Changing a nanobody against an EthD domain-containing protein

An arginine stood out on one helix of the target, an EthD domain-containing protein from a candidate division KSB1 bacterium. It was a positive charge at a largely acidic site that ran across helices, strands and loops. All structures and binding effects described here were computed, and none was measured in a laboratory.

Target sequence: MTQQTVASSIQPLHHLYIIRNPGAVARFLENHSAILSSTLIEARRKIESHFGSQSPVILEVMRDPELHDFATLFVYGKTSLSPDEAGKRLRQFDREWFLKQSHAVLELLNFDVEYE

Starting nanobody (VHH), 125 residues: QVQLQESGGGLVQAGGSLRLSCAASGRTDDIYYTGWFRQAPGKEREFVAAIRDSAPNAKYVDSVKGRFTISRDNSKNTVYLEMNSLKPEDTAVYYCGAGGLGRGRYYSVSGIDYWGQGTQVTVSS

Structure prediction before any mutation:
């Protein structure tokens, strides 16, 4: 493996997130600068505040054929919460932190859950 | 149950504008995201735009980006689609769809739990 490309772009995130398809995530981060790296470090803390520290959090680039070259980096909290409770917590996370982020962050990131 | 009612469709010349509305009623706390989809004759229903609670977190299919704007008025449980610079290829029945949380549910037809009846948009050349 080429440690210079994959390791340098996603290395700080490996201890914070489970990274699905690390090549795609690394490429996404390289295209969208260090501003996302600092945001993802802060996001991990905010997710812990709202969902607790025990739940794994996943990074995954989502591509939709209809969106062509636009991809979104999704942040999924794995959860055994009910949909109703997960929704309440995610809305609070949105109001208190996520929706206050820059327009660029809001275009590139999205937050959701993955049910156990 | 959630009921979705679209309005605002009609006939417009190419280059014109329309605003669609999707009013939600019933158990609206079951809805986390709302989107617009469209179906042209003989084609499958396709994603147009979606919003998660507020306008800053909106997504669009590439063909409408820069021309369409989705927004939400939470006080009225209503989502809007402002359509500008309309083209004949935008002609379709437009459907409002709504769903809950979960991986793979955002902006996907298969992830939608509730659908409206549709409103016709016709763009003449």
């Amino acid at each position: 493996m080429t440690q210079q490309t994959v390791a340098s772009s996603i290395q700080p995130l490996h201890h914070l997130y489970i990274i699905r398809n690390p090549g795609a995530v690394a490429r996404f981060l390289e295209n969208h600068s260090a501003i996302l790296s600092s945001t993802l470090i802060e996001a991990r803390r905010k997710i812990e505040s709202h969902f607790g520290s025990q739940s794994p959090v996943i990074l995954e680039v989502m591509r939709d054929p209809e969106l062509h070259d636009f991809a979104t980096l999704f942040v999924y909290g794995k959860t055994s919460l009910s949909p109703d409770e997960a929704g309440k917590r995610l809305r609070q996370f949105d109001r208190e932190w996520f929706l206050k982020q820059s327009h660029a962050v809001l275009e590139l990131l999205n937050f959701d859950v993955e049910y156990e | 149950q959630v009921q979705l009612q679209e309005s605002g469709g009609g006939l417009v010349q190419a280059g014109g504008s329309l605003r669609l509305s999707c009013a939600a009623s019933g158990r609206t706390d079951d809805i986390y995201y709302t989107g617009w989809f469209r179906q042209a004759p003989g084609k499958e229903r396709e994603f147009v735009a979606a919003i998660r609670d507020s306008a800053p977190n909106a997504k669009y299919v590439d063909s409408v980006k820069g021309r369409f704007t989705i927004s939400r008025d939470n006080s009225k449980n209503t989502v809007y689609l402002e359509m500008n610079s309309l083209k004949p290829e935008d002609t379709a029945v437009y459907y409002c769809g709504a769903g809950g949380l979960g991986r793979g549910r955002y902006y996907s037809v298969s992830g939608i739990d509730y659908w409206g009846q549709g409103t016709q948009v016709t763009v003449s050349s």

Numbering is sequential along each chain and follows no antibody scheme. The arginine, target R91, formed a salt bridge with binder D53. A script chose the changes, all in the binder, and applied each set to the running best.

Round 1. In the D29S/P56T/L101P/Y107W variant, the predicted bond with the target was stronger than in the starting design. In CDR1, S29 removed a negative charge near target D84, probably easing repulsion, and its backbone hydrogen-bonded to target R91. In CDR3, P101 traded leucine's packing on target A86, L90 and V113 for contact with G87 and a backbone hydrogen bond to Y115. Neither T56 nor W107 made steady contact, although Y107 had. All four changes were carried forward, their individual effects unresolved.

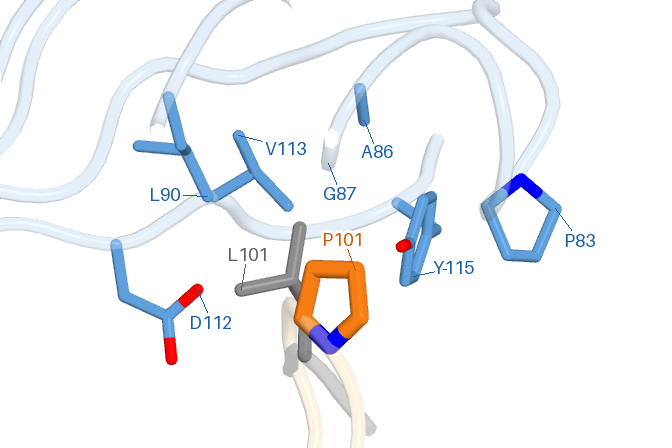
L101P near target G87, L90 and Y115, with the old side chain gray, the new one orange and target residues blue. The close-ups each come from a single predicted structure, whose polar contacts are dashed; the description keeps to bonds found in a majority of the models.

Round 2. With Y32L/Y106R, predicted affinity went sharply down. In CDR1, L32 still touched target L90 but lost tyrosine's packing on R91 and, lacking a hydroxyl, its hydrogen bond to D94. In CDR3, R106 lay against target M62, whereas Y106 had rested on F74. Either lost ring could have mattered.

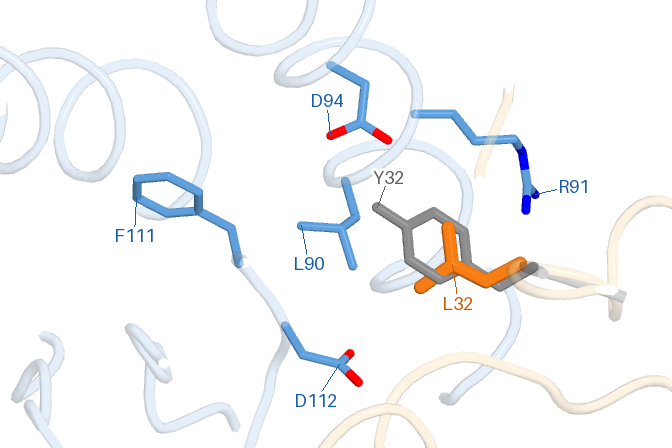
Y32L beside target L90, R91 and D94.

Round 3. Next to the running best, the Y106L/W107L variant was predicted to bind worse. L106 lost target F74, and L107 only grazed target D64. New backbone hydrogen bonds from binder F47 to target E66 and binder R103 to target D112 apparently did not compensate.

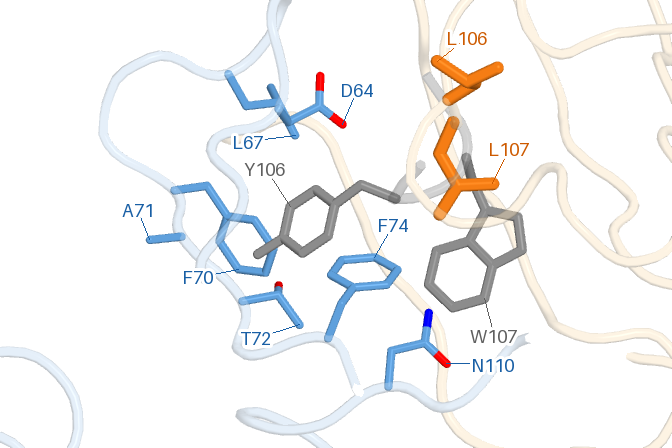
Y106L/W107L near target D64, F70 and F74.

Round 4. The binder with Y33V/D53Y/G102A/Y106F was a far weaker predicted hit and could not be placed reliably on the target. D53Y removed the CDR2 acid paired with target R91, while G102A added a methyl group where the CDR3 backbone bonded to target D112. Both were plausible costs, but no new contacts could be read.

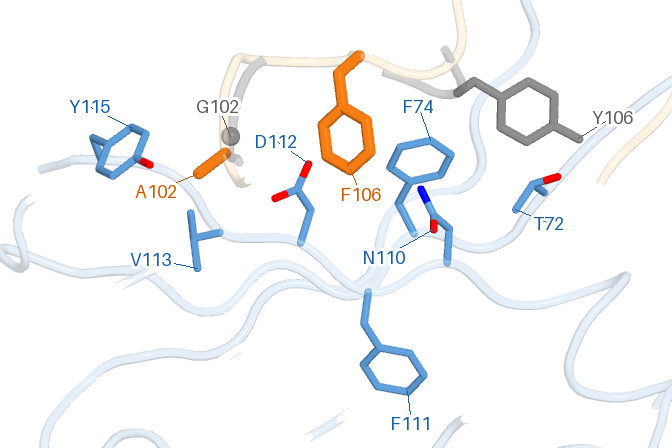
G102A/Y106F laid onto the earlier pose, near target F74 and D112.

Round 5. In the G102Y/S108G variant, the modelled bond was far weaker, again without a dependable pose. Binder S108 had made no steady contact, so suspicion fell on G102. Glycine permits close approaches and unusual backbone angles, which its hydrogen bond to target D112 may have required.

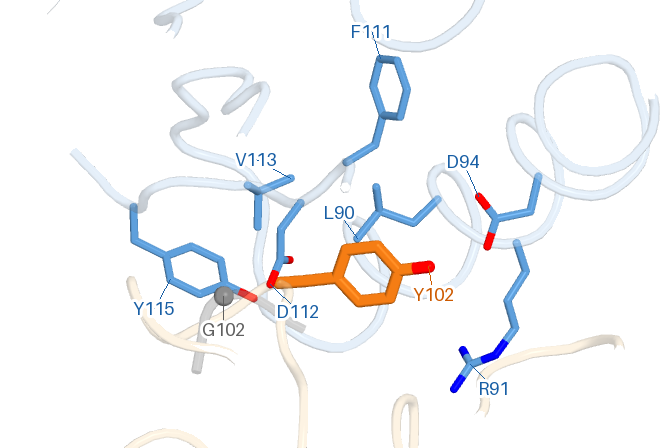
G102Y laid onto the earlier pose, near target D112 and V113.

Round 6. With R27K/I31L/Y32W/R52K, computed affinity went down. K27 kept the salt bridge to target D84, and L31 the backbone bond to target R91. W32 covered target L90, R91 and D94 but lost the hydrogen bond to D94. In CDR2, K52 still bonded to target D94 and N110 but lost F98 and the F111 backbone, suggesting that arginine's broad, flat tip offered more than charge.

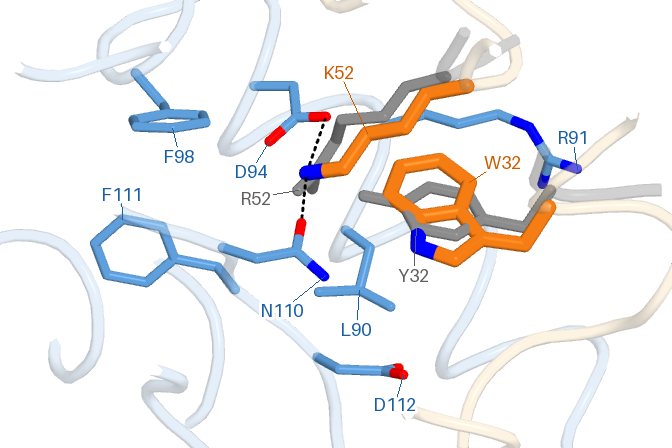
Y32W/R52K among target D94, F98, N110 and F111.

Round 7. Next to the running best, R27L/K59V/P101Q/G102R was predicted to bind far worse, and its placement was uncertain. The binder gave up the charge paired with target D84 and the lysine that bonded to the backbone of target L106 and E107. It also replaced both compact CDR3 residues beside target D112 and Y115, so no single cause stood out.

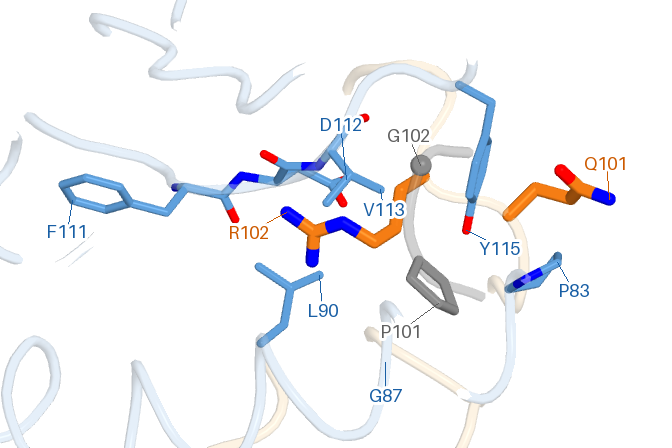
P101Q/G102R laid onto the earlier pose, near target G87, D112 and Y115.

Round 8. The binder with Y32I/Y106L was a weaker predicted hit. I32 touched target G87 and R91 but lost L90 and the D94 hydrogen bond, while L106 again missed target F74. Binder P101 gained packing on target P83 and A86, seemingly too little to offset the two tyrosines.

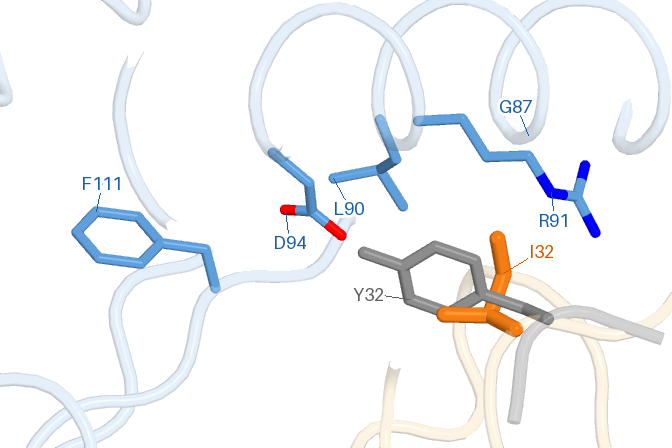
Y32I beside target G87, L90, R91 and D94.

Round 9. In the N57D/P101D variant, the expected bond was far weaker, with no trustworthy pose. Binder N57 had brushed target L99 and L106, and binder P101 had sat against target G87. Acids may have been unwelcome at these nonpolar spots on an already negative surface.

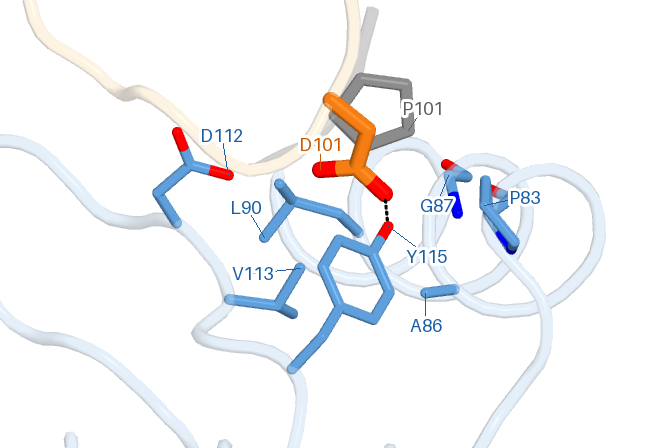
P101D near target A86, G87, L90 and Y115.

Round 10. With R52I/A55D/Y106I/W107F, predicted affinity fell steeply and no reliable complex emerged. Isoleucine could supply neither R52's salt bridge to target D94 nor its hydrogen bonds to N110 and F111. That loss was a plausible cause, though the ring on target F74 was also gone.

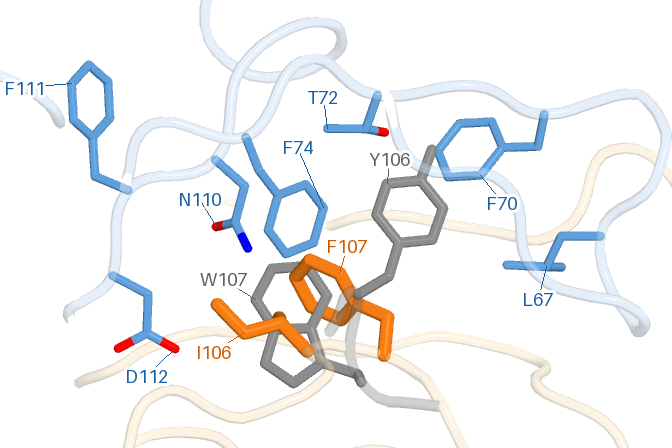
Y106I/W107F laid onto the earlier pose, near target F70 and F74.

Round 11. Next to the running best, the S54T/G99K variant was predicted to bind far better. In CDR2, S54 had only skimmed target D94 and L99, whereas T54, one methyl group larger, packed against both. K99 in CDR3 made no steady contact, but might have shaped the loop or complemented the target's negative charge. Binder Y32 exchanged packing on target R91 for packing on D112 and a hydrogen bond to the F111 backbone. Both changes were carried forward, and neither could be credited alone.

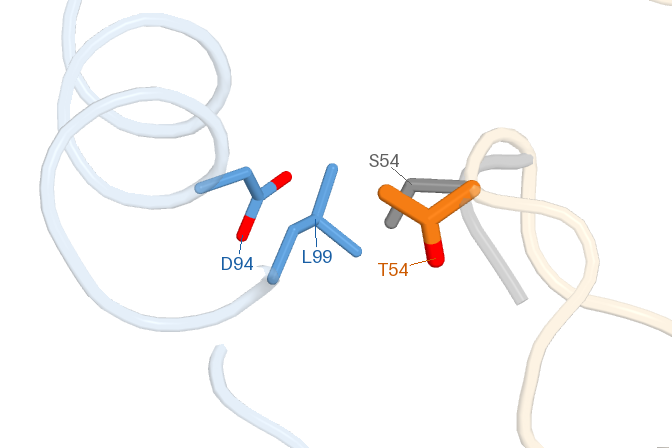
S54T beside target D94 and L99, with the old binder laid onto the new pose.

Round 12. The binder with S29P/D30G/D53E/Y106L was a far weaker predicted hit. P29, lacking a backbone NH, lost the hydrogen bond to target R91, and framework D62 and K65 let go of target H68. Yet E53 kept the salt bridge to target R91, L106 reached target F74 this time, and G30 removed a like charge near target D84. The contacts only partly explained so large a drop.

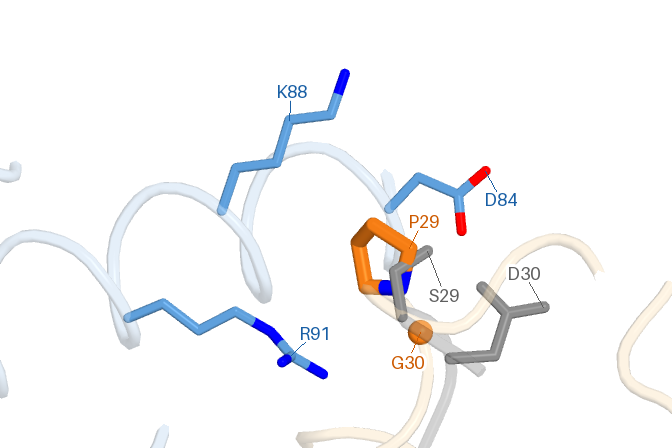
S29P/D30G near target D84, K88 and R91.

Round 13. In the Y32N/T54E/G102R/R103I variant, the computed bond was far weaker and the pose unresolved. In CDR3, R103 had formed salt bridges with target E60 and E114 and lain against Y76, and isoleucine could not supply that charge. T54E also put an acid where threonine had touched target D94, while binder Y32 and G102 were both lost.

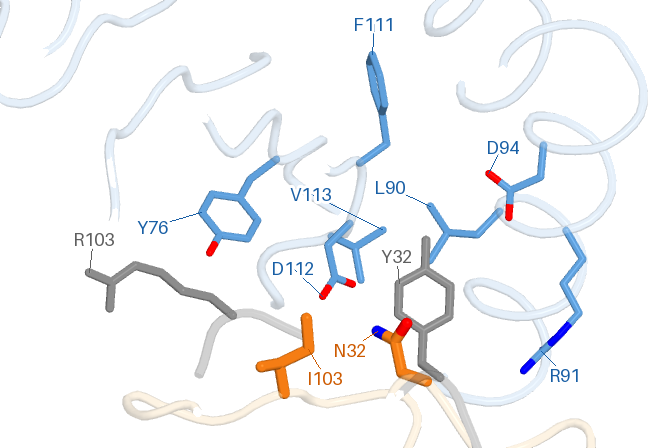
Y32N/R103I laid onto the earlier pose, near target Y76, L90 and D112.

Round 14. With D30E/Y33P, modelled affinity went far down. E30 left the like charge near target D84 in place. In CDR1, Y33 had by then been hydrogen-bonding to target N110 and D112, whereas P33 made no steady contact. The binder shifted, gaining contacts with target D64, P65 and E66 while losing CDR1 contacts with D84, L90 and R91. Proline may have distorted the loop.

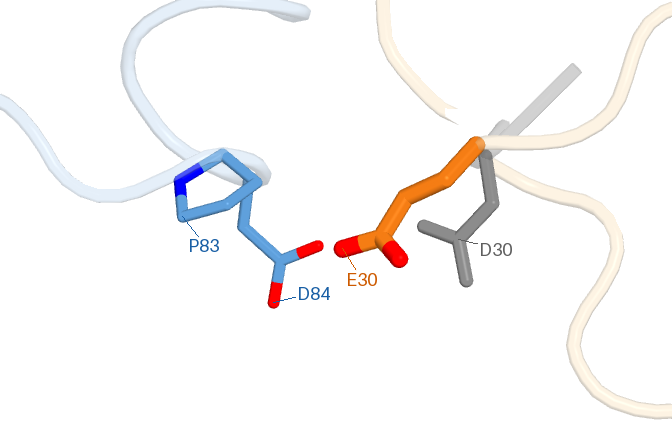
D30E beside target P83 and D84.

Round 15. Next to the running best, T56G/N57I/R103G/W107F was predicted to bind worse. G103 kept the backbone pairing with target V113 but lost both salt bridges. W107 had settled against target M62, D64, L67 and F70; F107 kept much of that packing but, without the indole NH, lost the hydrogen bond to D64. New packing of I57 on target F98, L99 and L106 apparently fell short of compensating.

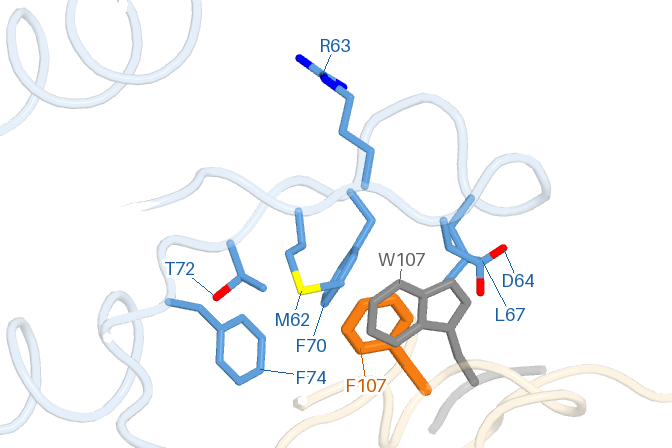
W107F among target M62, D64, L67 and F70.

Round 16. The binder with I31V/Y32W/R52M/G102H was a far weaker predicted hit, with no credible placement. M52 lacked the charge for target D94, W32 lacked tyrosine's hydroxyl for the target F111 backbone, and H102 added bulk beside target D112. Any of these might have contributed.

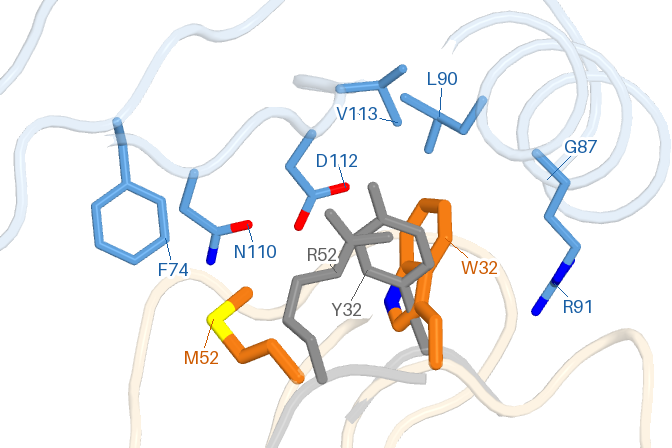
Y32W/R52M laid onto the earlier pose, near target L90, N110 and D112.

The round 11 design was the overall best, carrying D29S/S54T/P56T/G99K/L101P/Y107W. Its interface was modelled with confidence, and it was predicted to bind far better than the start.

Final sequence: QVQLQESGGGLVQAGGSLRLSCAASGRTSDIYYTGWFRQAPGKEREFVAAIRDTATNAKYVDSVKGRFTISRDNSKNTVYLEMNSLKPEDTAVYYCGAKGPGRGRYWSVSGIDYWGQGTQVTVSS

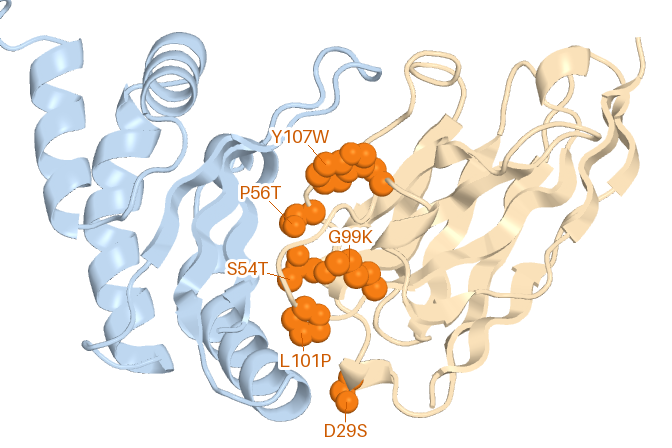
The final complex, with the target pale blue, the binder pale orange and side chains that differ from the start as orange spheres.

The predictions favored a binder that met this target's charges with opposite ones: R27 at target D84, R52 at D94, R103 at E60 and E114, R105 at D64, and D53 at R91. They favored aromatic binder residues too, with Y32 and Y33 hydrogen-bonding along the target strand from N110 to D112, Y106 on target F74, and W107 against target M62, L67 and F70. Compact side chains suited the remaining key positions: binder S29 near target R91, T54 against D94 and L99, and P101 and G102 along the strand from D112 to Y115.

The predictions argued against enlarging binder G102, replacing its interface tyrosines or arginines, putting proline at 29 or 33, and adding acids at 54, 55, 57 or 101. Because every round combined changes, these preferences remain inferences.